# Mutations of a minibinder against the Sphingomonadaceae beta sliding clamp

The target was the beta sliding clamp of Sphingomonadaceae, the ring that holds DNA polymerase on DNA. The site comprised a largely nonpolar pocket and the adjacent C-terminal segment, bordered by charged residues.

Target sequence: MKVNVKALRGALKAINLVVEKRNTVPILSHVLLQSGPAQLRLTGTDLELQLSKLIELEEPGKNEALDIAVDAATLASIAGKLPADGIAEILLKDGKISISCGRARFKLPTLPSTDMAMLVERDWSVQYEQDAGRLATMLHRVAFAMSTEDVRYYLKGVYLHVPEGSECLFAAATNGHRLARYHEELPEGAEELAGIILPAKAVKALSSLLDDEGGPVDIAMSGHTFRFDVGQTTLVGKAIEGSFPDYSRVIPSASQTAAWFDPGALVEAIERVLTISTEKTRGLALDFQTDRVVLDVTSLEHGTASEEVPIELTGAPVRIGFNGRYLLDLLGQLRGMSGDGGRVVAKLNSDVDPTLWQTSDEAQAAYVLMPMRV

Starting binder, 70 residues: SEEELKEKFKEALREIAKEYIEKGKIKSLLHLEIFLNAEVESIEEEEGIPDEEWKKKMIEELKEELKKYL

All structures and outcomes were computational predictions of the interface, not laboratory measurements. Each variant was built from, and compared with, the best design so far, termed the template.

## His31Asn and Asn37Asp

His31Asn with Asn37Asp was strongly disfavored by the calculation. In the binder's second helix, His31 had rested against target Val250 and Pro354, while Asn37 had touched target His177 and hydrogen-bonded to the Gly176 backbone. The variant could not be placed reliably. Smaller Asn31 may have packed less well, and aspartate cannot donate a hydrogen bond as asparagine can.

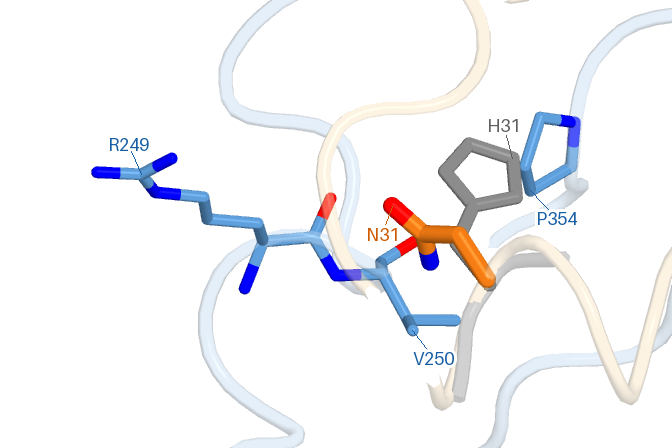
His31Asn, overlaid on the template's pose, near target Arg249, Val250 and Pro354 (old side chain gray, new orange, target blue). In every panel, a dashed line is a polar contact in that particular model; the description keeps to bonds found in a majority of the models.

## Glu33Leu and Asn37Thr

The mutations Glu33Leu and Asn37Thr were predicted to weaken binding. Binder Glu33 had formed a salt bridge with target Arg152, which leucine cannot make, and threonine may be too short to reach target Gly176 as Asn37 did. The variant's binding geometry remained uncertain.

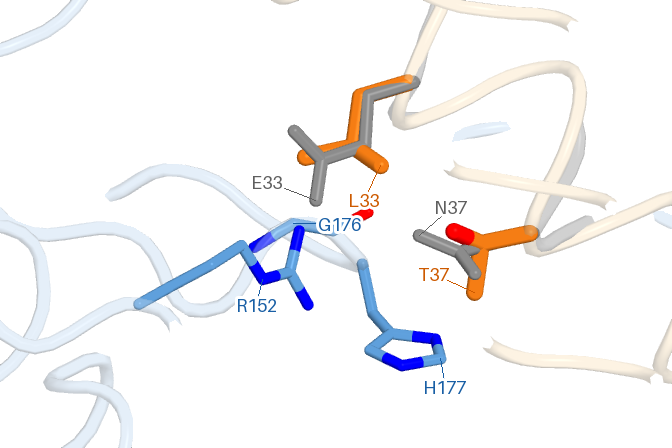
Glu33Leu and Asn37Thr, overlaid on the template's pose, with target Arg152, Gly176 and His177.

## Ile34Met and Glu45Phe

The calculation strongly favored Ile34Met with Glu45Phe, and this variant became the template. Binder Met34 kept isoleucine's contacts with target Gly176, His177, Val250 and Met370 and also reached Arg178, suggesting that a flexible, unbranched chain fitted the pocket better. Binder Glu45 had touched target Thr281 and hydrogen-bonded to the backbone of Arg282 and Gly283, whereas Phe45 found no consistent partner. Neither mutation was tested alone.

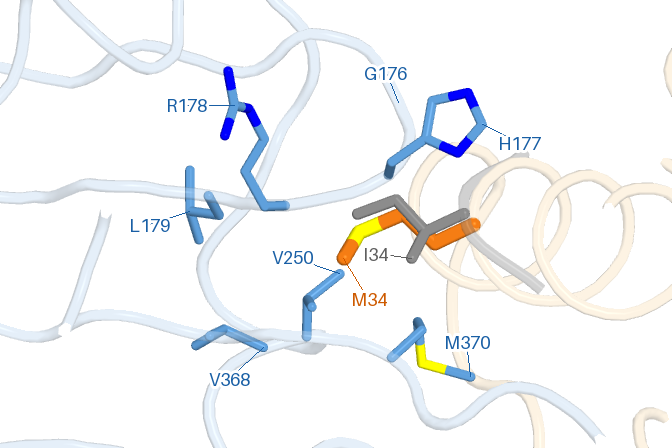
Ile34Met among target Gly176, His177, Arg178, Val250 and Met370.

## Ser28Gln and Ser42Glu

A variant carrying Ser28Gln and Ser42Glu was much less likely to bind, by the model. Binder Ser28, in a loop, had grazed target Asp246, Arg249 and Val250, and binder Ser42 had lightly touched target Met372 and Arg373. No dependable arrangement emerged for the variant, so crowding by the longer side chains was only a possibility.

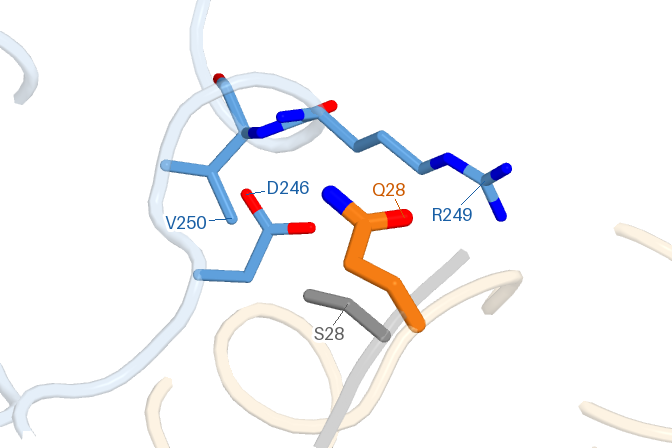
Ser28Gln beside target Asp246, Arg249 and Val250.

## Phe35Ile and Glu39Trp

Phe35Ile with Glu39Trp was predicted to be highly deleterious. Binder Ile35 still met target Met370, as phenylalanine had, but Trp39 gave up glutamate's salt bridge to target Arg373 without a lasting replacement. The bridge from binder Lys25 to target Asp353 also disappeared, so lost charge pairing plausibly contributed.

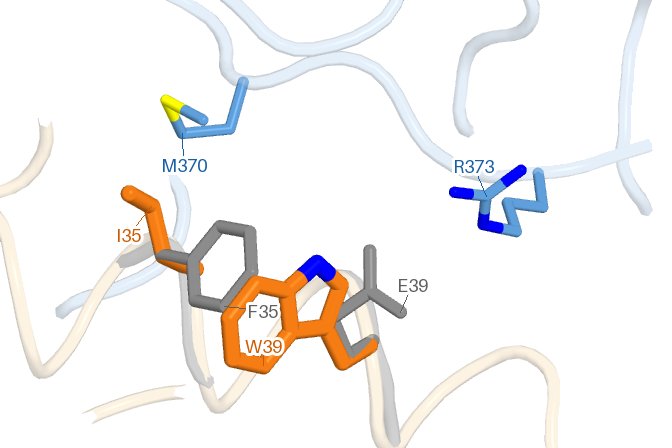
Phe35Ile and Glu39Trp with target Met370 and Arg373.

## Val40Leu and Glu41Leu

The predicted effect of Val40Leu with Glu41Leu was neutral, and the template was retained. Neither residue at binder position 40 engaged the target. Leu41 lost glutamate's hydrogen bond to target Asn323, kept its contact with Met372 and added His177, perhaps an even exchange.

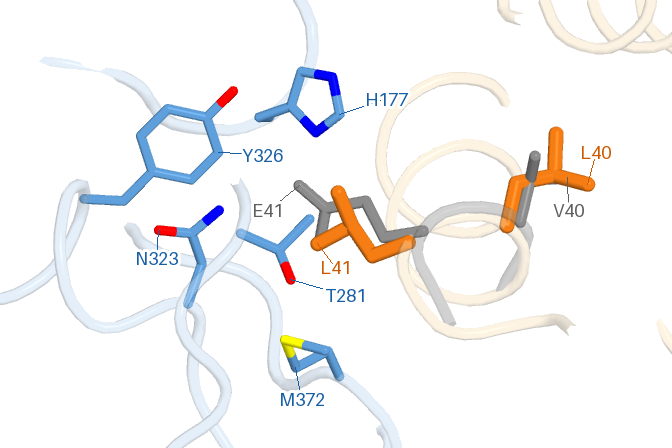
Glu41Leu and Val40Leu, with target His177, Asn323 and Met372.

## Ile43Phe and Leu62Phe

Ile43Phe and Leu62Phe were together predicted to strengthen binding, and both entered the template. Neither position had consistently contacted the target. Afterward, binder Phe43 only brushed target Arg373, and Phe62, in the third helix, stayed out of contact. Elsewhere, binder Phe45 gained packing against target Met372, and binder Glu46 a salt bridge to Arg373. The new rings may have acted indirectly, by adjusting how the second helix sat.

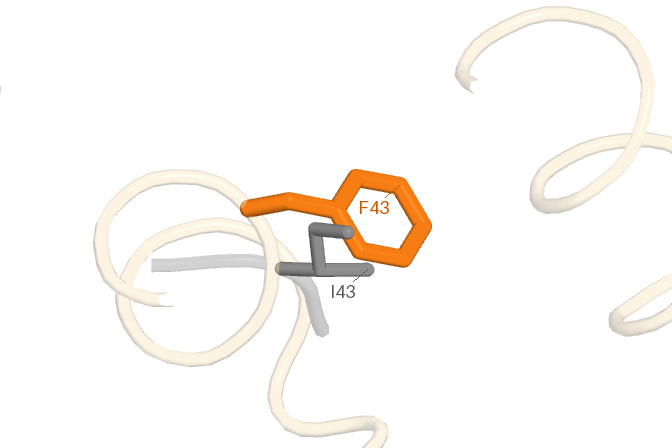
Ile43Phe, with no target residue near enough to be drawn.

## Lys25Asn and Ala38Gln

By the model, Lys25Asn with Ala38Gln made binding far less likely. Binder Gln38 lay more fully against target Met370 and Pro371 than alanine had, but Asn25 lost the loop's salt bridge to target Asp353. Binder Glu46 also parted from target Arg373. The lost charge pairs, or the added bulk at position 38, may have outweighed the new packing.

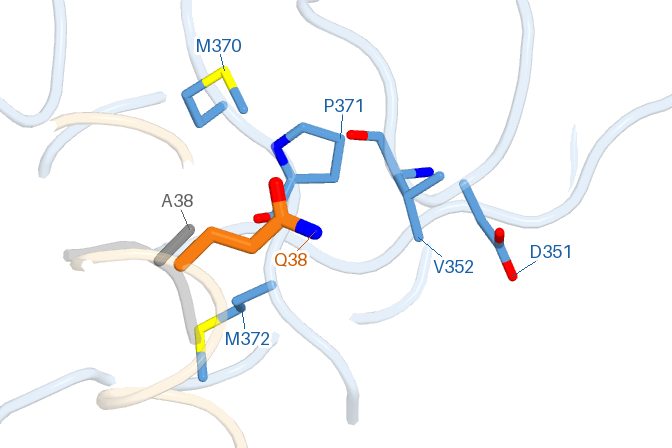
Ala38Gln near target Met370, Pro371 and Met372.

## Met34Phe and Glu41Leu

Met34Phe with Glu41Leu was predicted to weaken binding greatly. Binder Phe34 kept methionine's pocket contacts and added target His177 and Leu179, while Leu41 traded the hydrogen bond to target Asn323 for contact with Met372. Binder Glu46 lost its salt bridge. These changes did not readily explain so large a decline, since Glu41Leu had been tolerated in a variant of the previous template.

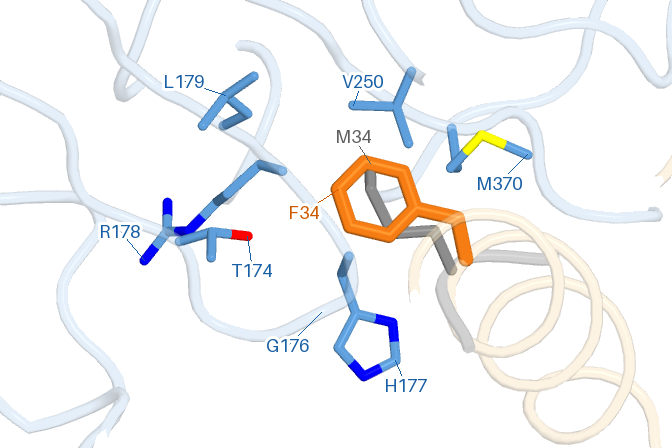
Met34Phe among target His177, Arg178, Leu179, Val250 and Met370.

## His31Ala and Glu41Leu

The calculation disfavored His31Ala with Glu41Leu. Binder Ala31 lost histidine's contact with target Pro354 and only skimmed Val250, and Leu41 again exchanged target Asn323 for Met372. Binder Phe35 also left target Met370. Reduced packing at positions 31 and 35 was a plausible cause.

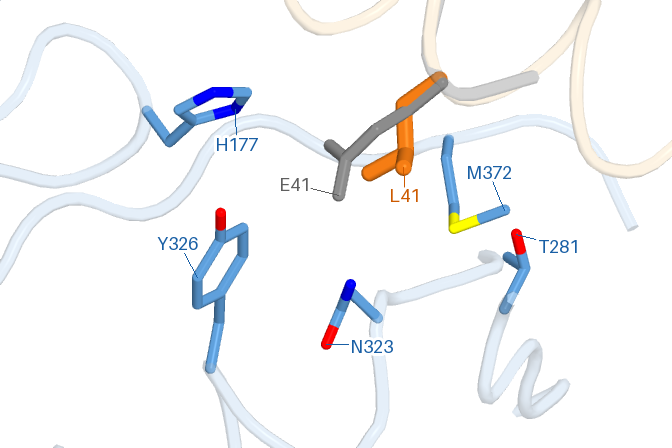
Glu41Leu near target His177, Asn323 and Met372.

## Met34Trp and Glu46Asp

Met34Trp with Glu46Asp was predicted to be neutral and was not carried forward. Binder Trp34 reached the same target residues as Phe34 had, including His177 and Leu179, so size alone was unlikely to explain the phenylalanine variant's result. The shorter Asp46 lost the bridge to target Arg373, and binder Lys27 replaced Lys25 as the partner of target Asp353.

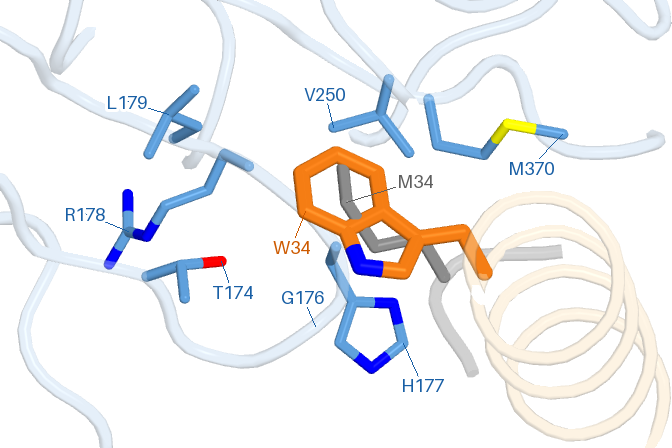
Met34Trp among target His177, Arg178, Leu179, Val250 and Met370.

## Glu46Thr and Lys56Ser

Predicted binding was essentially unchanged by Glu46Thr with Lys56Ser, so the template stood. Binder Thr46 kept only a glancing contact with target Arg373 in place of the salt bridge, and Ser56, in the third helix, lost lysine's marginal contact with target Glu149. Both original interactions appeared dispensable.

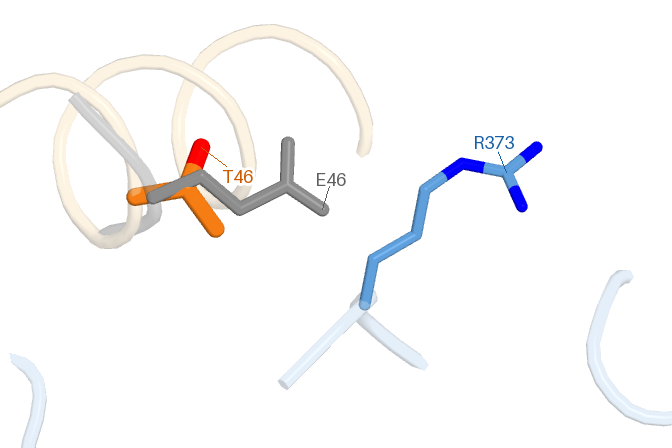
Glu46Thr beside target Arg373.

## Ser42Asn and Glu46Asp

Ser42Asn with Glu46Asp was predicted to be deleterious. Binder Asn42 preserved serine's hydrogen bond to the backbone of target Arg373 and leaned on Met372, while Asp46 made no salt bridge. Binder Phe45 lost target Gly283, Met372 and Val374. Because Glu46Asp had been tolerated in another pairing, the larger Asn42 may have displaced that ring.

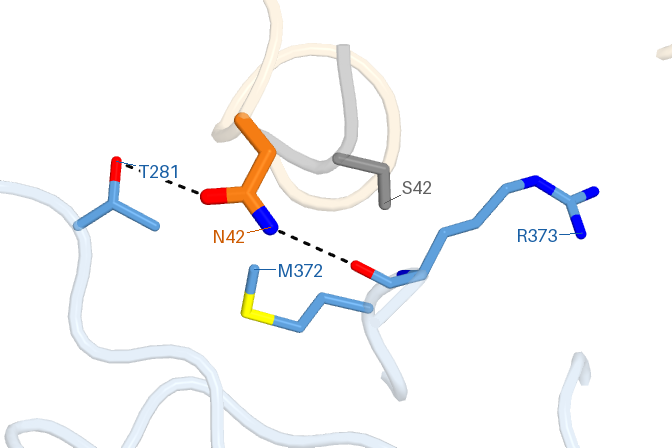
Ser42Asn with target Thr281, Met372 and Arg373.

## Met34Arg and Glu46Arg

The pair Met34Arg and Glu46Arg was heavily disfavored by the calculation. Binder Met34 had occupied the pocket and Glu46 had paired with target Arg373, but the variant's contacts could not be assigned with confidence. Burying a charge near target Val250 and Met370 was probably costly, and Arg46 may have been repelled by Arg373.

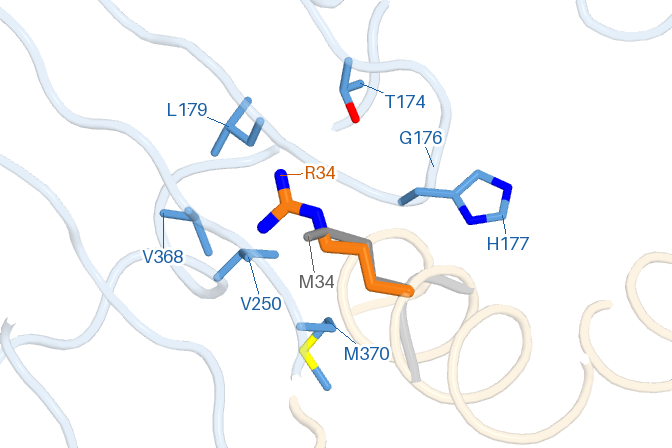
Met34Arg, overlaid on the template's pose, among target Leu179, Val250, Val368 and Met370.

## Phe43Tyr and Glu46Ala

With Phe43Tyr and Glu46Ala, the binder was about as likely to bind as the template, by the model, and neither mutation was kept. Both the faint contact of binder Phe43 with target Arg373 and the Glu46 salt bridge vanished, again suggesting that this bridge contributed little.

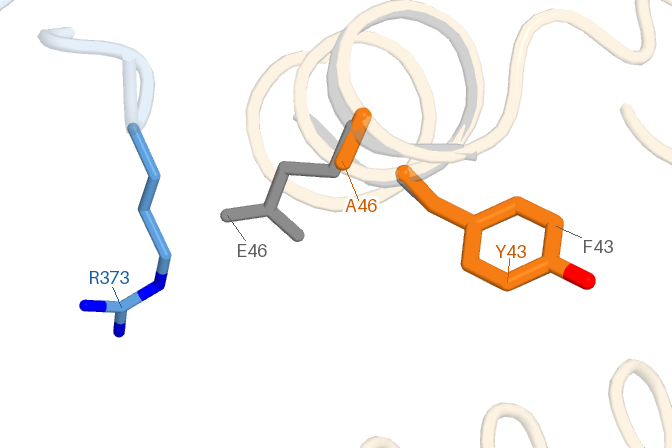
Glu46Ala and Phe43Tyr with target Arg373.

## The resulting design and its interface

The best design overall carried Ile34Met, Ile43Phe, Glu45Phe and Leu62Phe. The calculation strongly favored it over the starting binder and modelled its interface with confidence.

Final sequence: SEEELKEKFKEALREIAKEYIEKGKIKSLLHLEMFLNAEVESFEFEEGIPDEEWKKKMIEEFKEELKKYL

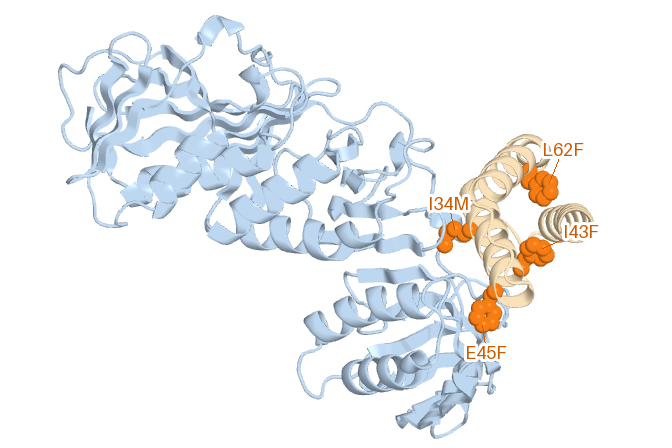
The final complex, with the target pale blue, the binder pale orange and the mutated side chains as orange spheres.

The predictions favored a binder helix presenting nonpolar side chains: Leu30 against target Pro245, Tyr247 and Val250, Met34 in the pocket, Phe35 on target Met370, and Phe45 by target Met372 and Val374. Tryptophan was also tolerated at position 34. Around this core, binder His31 rested on target Pro354, and binder Asn37 and the small Ser42 hydrogen-bonded to the target backbone. Binder Lys25, Glu33 and Glu39 complemented the charges of target Asp353, Arg152 and Arg373, respectively. Aromatic residues at binder positions 43 and 62 were jointly favored, and position 46 accepted several smaller residues.

Although paired mutations left individual effects uncertain, the predictions argued against arginine or phenylalanine at binder position 34, larger residues at 28, 38 and 42, replacement of His31, Phe35 or Asn37, and removal of the charges at 25, 33 and 39.